The target is MraZ, a bacterial transcriptional regulator, here from Acetobacteraceae. Its binding site consists of exposed strands bordered by loops and helices, and the binder is a 64-residue miniprotein.

Target sequence: MILRPSHTLPCVEAWPSAVFAHLTQPLDRLDMFSDEHDDLAAALYADAYPIDPDREGRIILPDFLREHAGLTDSATAAFMGVGRTFQIWEPKAAEQRRAEARLRSRRISLPTSQSGGAQ

Starting binder sequence: SPPPPRVRLNLRVELAPALDENGGEVLAITPRALVDALRAAGYRFKSEDEAYAEVRRMLREAAQ

Structure prediction before any mutation:
Amino acid sequence: MILRPSHTLPCVEAWPSAVFAHLTQPLDRLDMFSDEHDDLAAALYADAYPIDPDREGRIILPDFLREHAGLTDSATAAFMGVGRTFQIWEPKAAEQRRAEARLRSRRISLPTSQSGGAQ
Amino acid sequence: SPPPPRVRLNLRVELAPALDENGGEVLAITPRALVDALRAAGYRFKSEDEAYAEVRRMLREAAQ
């Protein structure tokens, strides 16, 4: 799997490797010799951390990702499934994000949220 | 603004201390912490062995 910092949220994104390969498809629409292509490629790959479970089934969470999510002083992390990926959050920040998502959902008249956030 | 995300799973997972290949201190996500988090979220397993086997399978599949 691939771990990376979210560019917009204070969380770590966890991607199955096959799903992450589809994230890079927009590079094919840019001139491969342009500055725009090089900037996007650097943004997508520079902070991507490929990781697999070790022999004991453990997944190491590198310090730079833990710091990005605000987990330096936290003994726990919140995992939230989002589509085919999941996010790793500081627990209080995750609670705030879920509360914000519920408020937005009411304003746009979506169906009621599922228990545990699944549909 | 984008549509709200579908949050399918919400788990509280304990982070465990570990050492990297260079001897640096890191935190890790362990099968035990995942089993404990799933149980706290209401998941039920027939046995402890089945719980660990399922979590290890899920982690292996996510690594592919």

The binder's first strand pairs through backbone hydrogen bonds with the target's Ala77 and Phe79, and its third strand with the target's Ile59 and Leu61. Every structure and outcome here is a computer prediction, with nothing measured at the bench. Each variant is built on the current lead, initially the starting design, and compared with it. Substitutions are always in the binder, and the residues they touch are the target's.

What does R6T+E25P do, when neither Arg6 in a loop nor Glu25 in the third strand has a steady target contact? The pair is predicted to be harmless but no improvement. Thr6 only grazes Gly81 and Pro25 makes no lasting contact, so the interface has little reason to change.

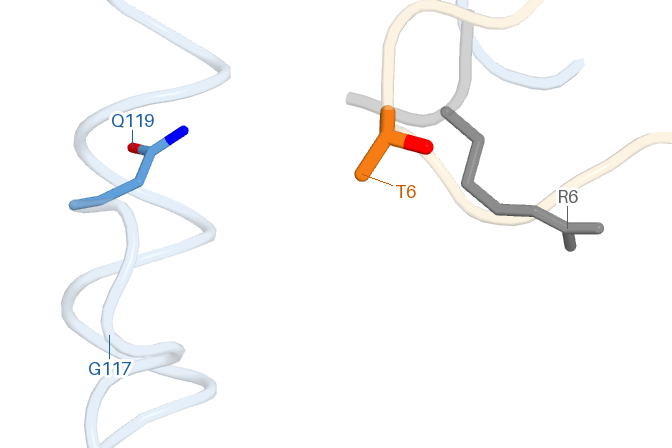
R6T near the target's Gly117 and Gln119, with the old side chain gray, the new one orange and target residues blue. Each close-up shows one of several predicted models, with close polar atoms joined by dashes; the text follows the consensus of the predictions, so the two can differ.

How does R12Q+L27K+I29L+A63G fare? Arg12 rests on Ala78 and Pro91, Leu27 and Ile29 pair with the target's strand while touching Arg66 and Phe79 respectively, and Ala63 bonds to the Met1 backbone. The variant is a poorer predicted binder, with no reliable placement on the target. Lysine beside the positive Arg66 could be unfavorable, but any of the four substitutions might be responsible.

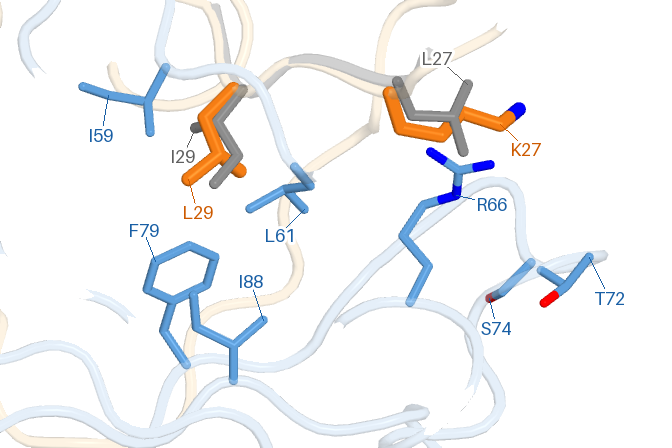
L27K and I29L with the target's Ile59, Leu61, Arg66 and Phe79.

What about R6T+N10M, which also replaces the first strand's Asn10, a neighbor of Arg98? Predicted binding stays about level. Met10 reaches Met80, Ala94 and Glu95 as well as Arg98, and the binder's Ala62 gains a backbone bond to Ser17. A long, flexible side chain seems to fit here, though the added contacts bring no clear benefit.

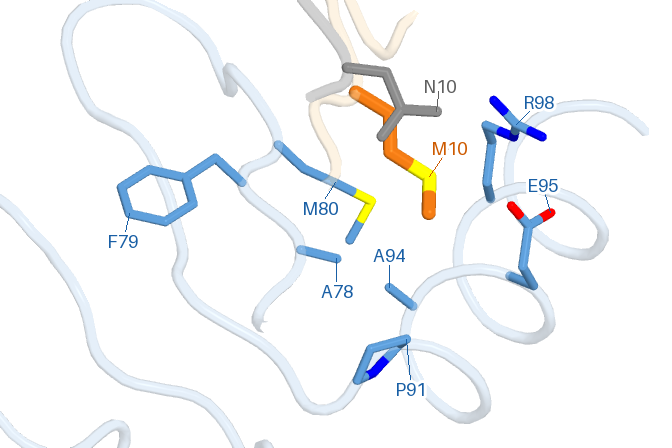
N10M among the target's Met80, Ala94, Glu95 and Arg98.

Does R6E+N10T, at the same two positions, behave differently? It too is expected to bind much like the starting design. Thr10 touches Met80 and hydrogen-bonds to Arg98, while Glu6 merely brushes Gly81 through Gly83. Position 10 apparently accepts both polar and nonpolar side chains.

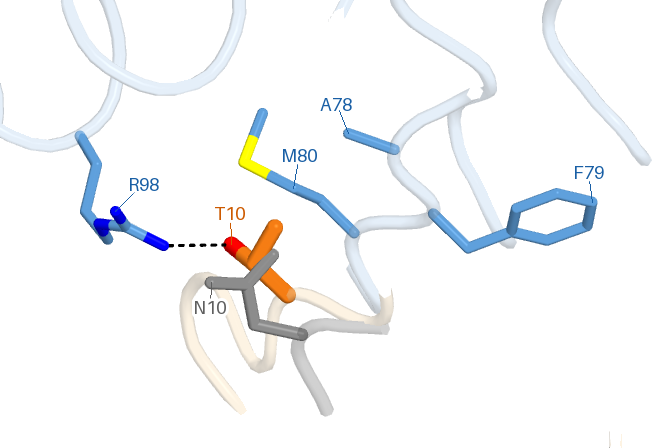
N10T beside the target's Met80 and Arg98.

What follows from R6M+L9Q+V13Y+L59I? Arg6 is free, Leu9 bonds to the Gly81 backbone, Val13 pairs with Ala77 and leans on Phe79, and Leu59 skims Pro53. The set is predicted to be harmless, though the lead stands. Tyr13 keeps valine's contacts and the binder's Ile59 settles on Pro53, but the pose shifts, and the backbone bonds from positions 9 and 27 disappear. Gains and losses may cancel.

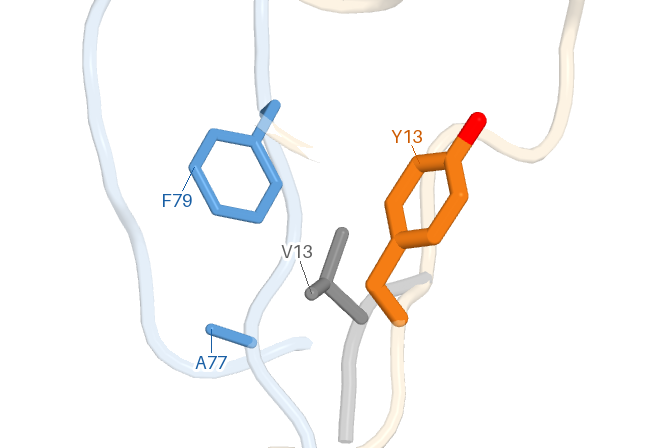
V13Y with the target's Ala77 and Phe79.

Consider E14L+L15W+L27T+A28V: what happens when both paired segments change? Glu14 barely reaches Thr76, Leu15 covers Ala75 through Ala77, Leu27 meets Leu61 and Arg66, and Ala28 sits on Ile60. This variant is expected to be a far weaker binder, and no trustworthy pose emerges. Extra bulk at 15 or 28 could obstruct strand pairing, although neither is tested alone.

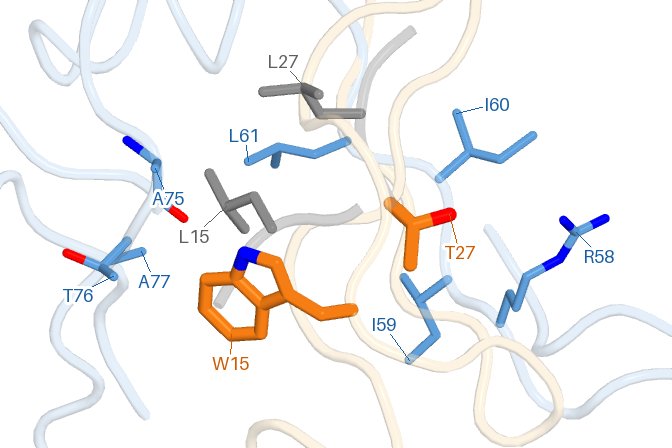
L15W and L27T overlaid on the earlier design's pose, near the target's Leu61 and Ala75 through Ala77.

Where does V26N+L27M lead, given that Val26 lies against Ile60 and Leu27 against Arg66? By the score, it is level with the starting design. Asn26 still touches Ile60, and Met27 retains both the Arg66 contact and the Leu61 backbone bond. Methionine probably stands in for leucine along the nonpolar stem of the arginine.

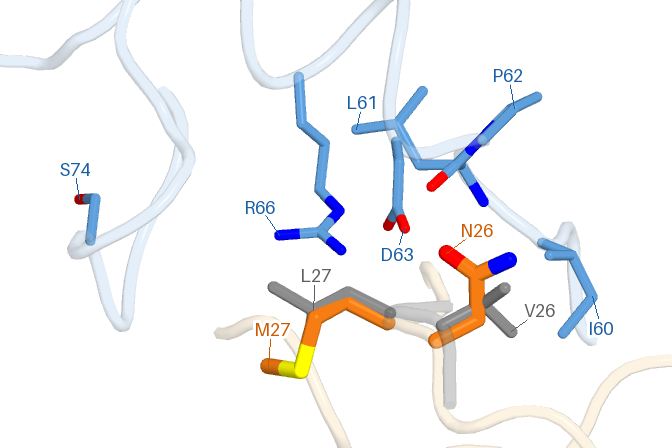
V26N and L27M near the target's Ile60, Leu61 and Arg66.

What is the effect of R8M+R12A+D20Q? Arg8 bonds to Gly81 through its backbone, Arg12 lies on Ala78 and Pro91, and Asp20 has no steady contact. The combination is predicted to be very harmful, leaving the binder's position uncertain. Alanine cannot span the surface that Arg12 covers, which is one plausible cause among the three.

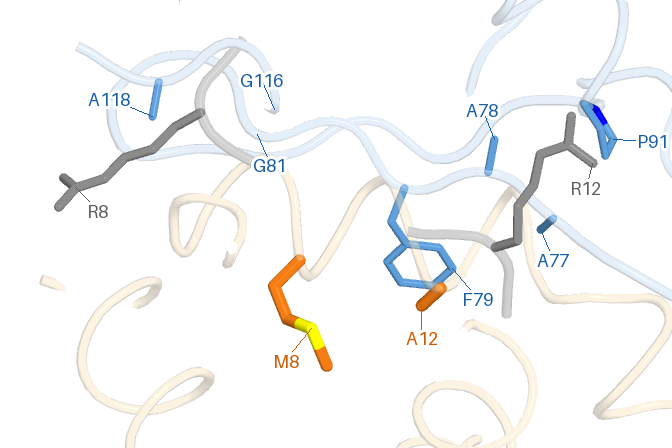
R8M and R12A overlaid on the earlier design's pose, with the target's Ala78, Gly81 and Pro91.

And R8M+A62L, which pairs that Arg8 substitution with one at Ala62, a second-helix residue just within reach of Met1, Pro16 and Ser17? This variant is predicted to bind more tightly and becomes the current lead. Met8 keeps the Gly81 bond, while Leu62 nestles against Met1, Pro16 and Phe86 and makes a backbone bond to Ser17. Filling that hydrophobic patch is the likely gain, though the substitutions are not separated. Met8 is evidently tolerable, which shifts suspicion in the previous variant toward R12A or D20Q.

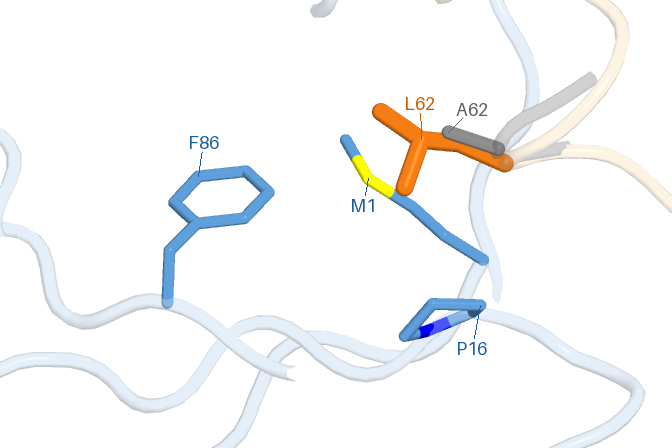
A62L with the target's Met1, Pro16 and Phe86.

How does this lead respond to N10K+A28S+I29E+L59I? Asn10 touches Arg98, Ala28 lies lightly over Ile60, Ile29 rests on Phe79, and Leu59 meets Pro53. The result is a much poorer predicted binder with no dependable pose. Glutamate would put a charge against the Phe79 ring and lysine a like charge beside Arg98, and either could be costly.

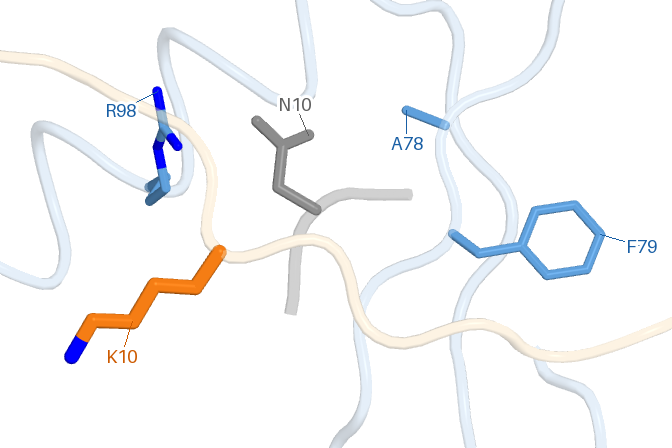
N10K overlaid on the earlier design's pose, near the target's Phe79 and Arg98.

What comes of E14S+L34I+A63L, where Glu14 grazes Thr76, Leu34 grazes Phe79 and Ala63 sits against Asp52? The variant is inferior by the score. Leu63 reaches Met1 and Pro53, but the binder's Leu62 loses its packing on Met1, its Leu59 leaves Pro53, and Ile34 has no steady contact. The larger residue at 63 may displace its neighbors from their sites.

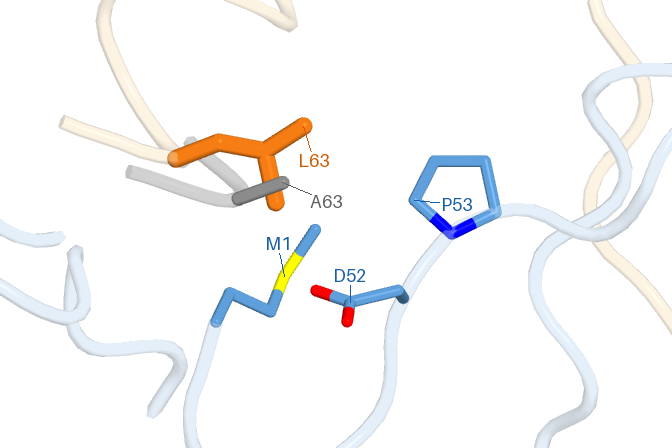
A63L with the target's Met1, Asp52 and Pro53.

Now take V26A+L27M: what changes when Val26, on Ile60, shrinks and Leu27, on Arg66, lengthens? The pair is predicted to be helpful and joins the lead. Met27 preserves leucine's contacts, and Ala26 only skims Ile60, Leu61 and Asp63, so the contacts do not explain the gain. The contrast with V26N+L27M hints at alanine, but that variant was built on a different lead.

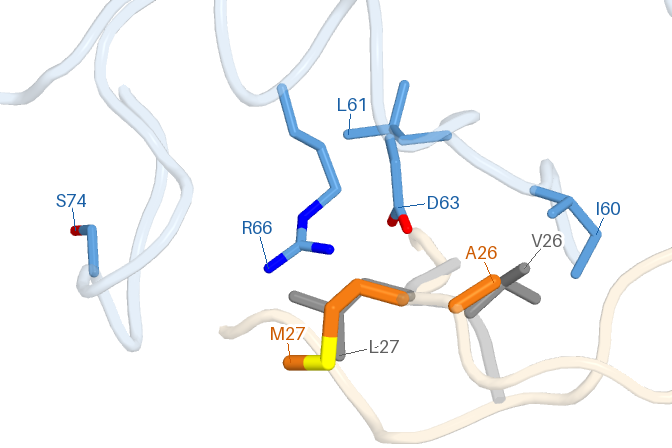
V26A and L27M near the target's Ile60, Leu61, Asp63 and Arg66.

What does P5L+R6T+N10M do? Pro5 has no steady contact, Arg6 brushes Gly81, Gly83 and Arg84, and Asn10 touches Arg98. The variant is expected to be a stronger binder, and all three substitutions are carried forward. Leu5 lies on Phe79 and Phe86, and Met10 spreads across Met80, Ala94 and Arg98. Thr6 meets Pro16, Arg84 and Thr85, makes backbone bonds to Val82 and Gly83, and adds a side-chain bond to the Gly83 backbone. Since R6T+N10M made little difference earlier, Leu5 or the intervening substitutions may help seat this loop.

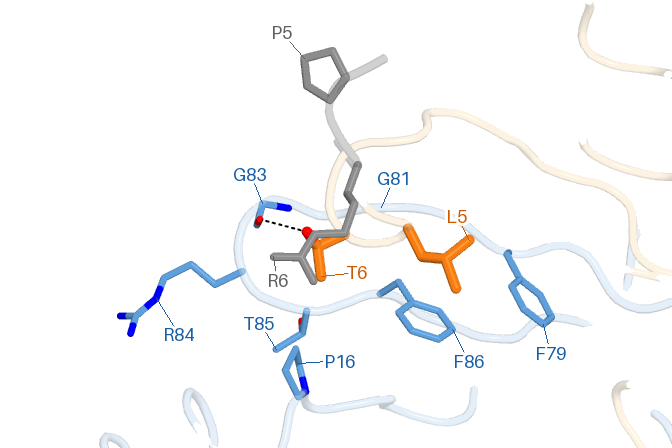
P5L and R6T with the target's Pro16, Phe79, Gly83, Arg84, Thr85 and Phe86.

How about T6I+L15M+M27V+I29V, which alters Thr6 in that loop, Leu15 on Ala75 through Ala77, Met27 on Arg66 and Ile29 on Phe79? It is predicted to bind far more weakly. Positions 15, 27 and 29 keep their backbone bonds, but Ile6 only grazes Gly81, and the binder's Leu5 and Met8 lose their contacts. Isoleucine is branched like threonine but has no hydroxyl, which may be why the loop lets go.

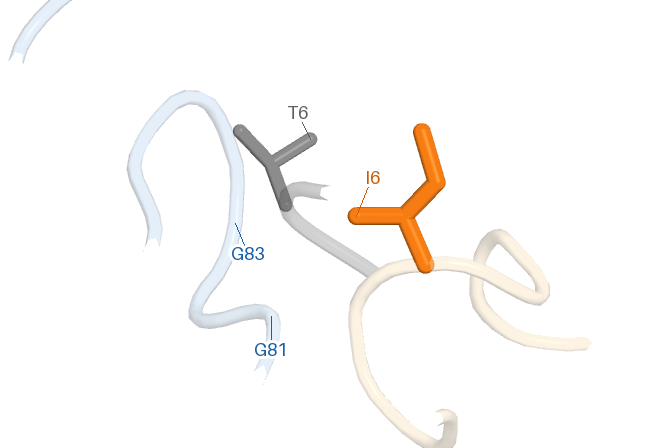
T6I near the target's Gly81 and Gly83, with the old binder overlaid on the new pose.

What happens with V7Q+L59F, when Val7 rests on Gly83 and Leu59 now only skims Pro53, Gly57 and Ile59? No real change in binding is predicted, and the lead is unchanged. Phe59 packs against the target's Pro53 and Ile59, while Gln7 sits more loosely and the binder's Leu5 leaves Phe79. A gain in the helix may offset a loss in the loop.

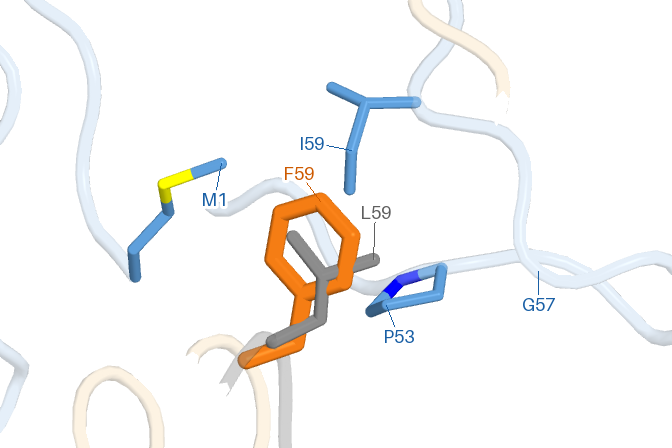
L59F with the target's Pro53, Gly57 and Ile59.

What of T6P+A28I, replacing Thr6 at Val82 and Gly83 together with Ala28 over Ile60? The variant is far inferior by the score. Ile28 spreads across Arg58, Ile59 and Ile60, but Pro6 has no steady contact, and the binder's Val7 and Thr30 lose their packing. Proline has neither a hydroxyl nor a backbone NH to donate, so it probably cannot anchor the loop, and bulk at 28 may add to the cost.

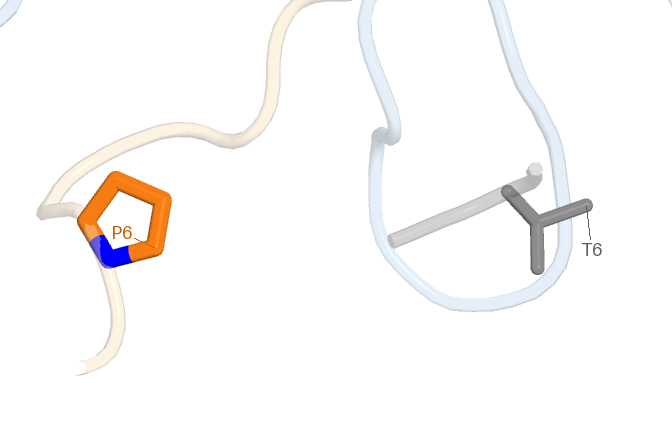
T6P with the old binder overlaid on the new pose and no target residue close enough to draw.

How does L11A+R12T+T30E compare? Leu11 pairs with the Phe79 backbone, Arg12 now forms a salt bridge with Glu95, and Thr30 touches Arg58. A weaker binder is expected. Ala11 and Glu30 keep the old contacts, but Thr12 trades the salt bridge for a touch on Thr76, and the binder's Thr6 loses Pro16 and its Val82 bond. The missing charge pair and the looser loop could both matter.

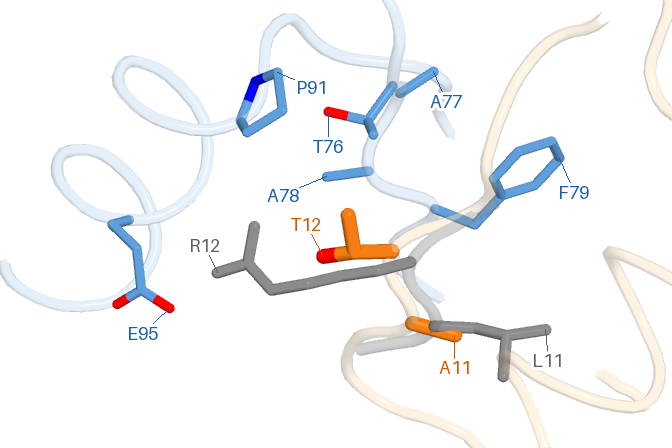
L11A and R12T with the target's Thr76, Phe79 and Glu95.

What results from L9F+E14H+E21M+M27E? Leu9 and Glu14 touch the target only lightly, Glu21 has no steady contact, and Met27 lies along Arg66. The set is predicted to be strongly harmful. Glu27 does form a salt bridge with Arg66, Phe9 reaches Gly81 and Arg98, and His14 meets Thr76, yet the binder's Thr6 again loses Pro16 and Val82. The new contacts apparently cannot make up for disturbances such as this.

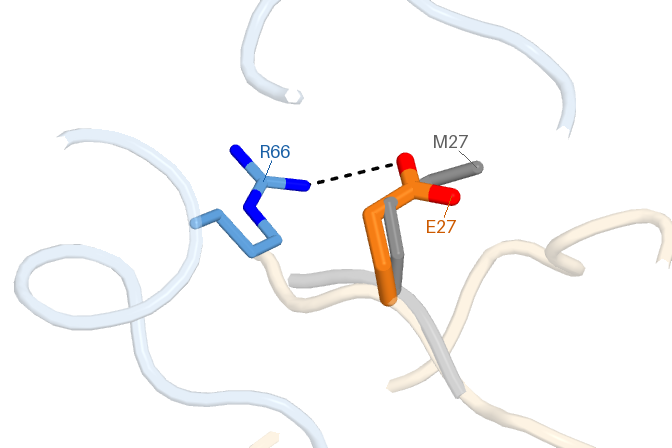
M27E beside the target's Arg66.

And how does E14R+L19R+E25P+M58Q turn out? Glu14 grazes Ala75 and Thr76, Leu19 grazes Ile60, and Glu25 and Met58 make no steady contact. This is a better predicted binder and takes the lead. The new side chains hardly engage the target, though the binder's Met10 gains a backbone bond to Phe79 and its Leu59 packs on Gly57 and Ile59. The benefit may be indirect, and the contacts single out no substitution.

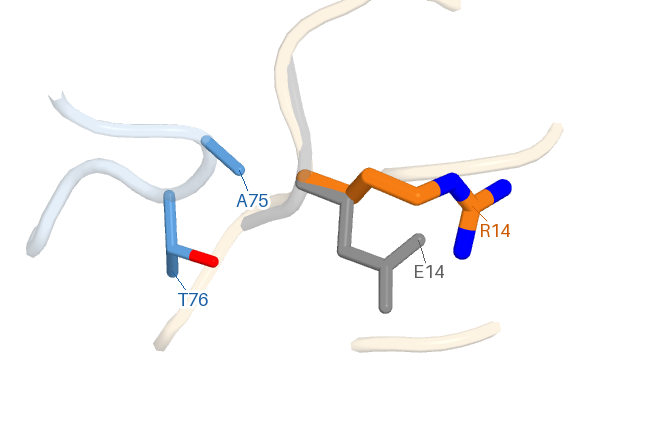
E14R near the target's Ala75 and Thr76.

That variant is the best overall, a far better predicted binder than the starting design, with a confidently modelled interface. It carries P5L+R6T+R8M+N10M+E14R+L19R+E25P+V26A+L27M+M58Q+A62L.

Final binder sequence: SPPPLTVMLMLRVRLAPARDENGGPAMAITPRALVDALRAAGYRFKSEDEAYAEVRRQLRELAQ

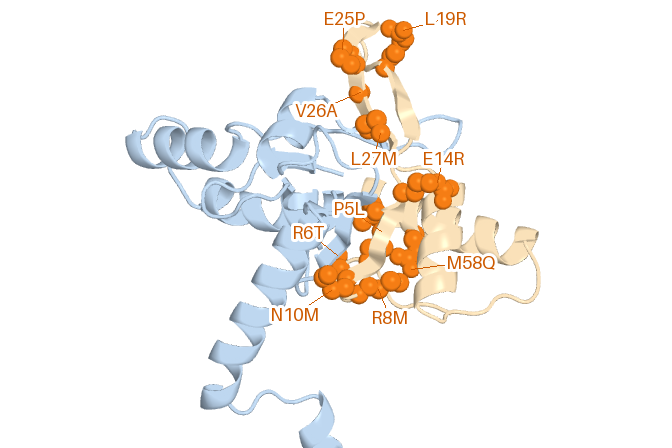
The final complex, with the target pale blue, the binder pale orange and side chains that differ from the start as orange spheres.

The predictions favor a binder that pairs its backbone with two stretches of the target, using positions 8 to 15 along Ala75 through Gly81 and positions 27 and 29 along Ile59 through Leu61. On that framework they favor nonpolar side chains: Val13 and Ile29 on the target's Phe79, Leu15 over Ala75 through Ala77, Met10 beside Met80, and methionine or leucine at 27 along Arg66. Arginine at 12 supplies a charge for the target's Glu95.

At the edges, the preferred designs use Thr6 to hydrogen-bond with the target's Val82 and Gly83, Leu5 and Leu62 to cover its Phe86 patch, and a hydrophobic residue at 59 near its Pro53. Alanine suits positions 26, 28 and 63.

The predictions argue against losing Arg12 or the seated Thr6, placing a charge at 27 or 29, and enlarging 15, 28 or 63. These warnings come from combined substitutions, so each is tentative. Added contacts alone are a poor guide, since several variants gain them while loosening the loop or helix that already holds the target.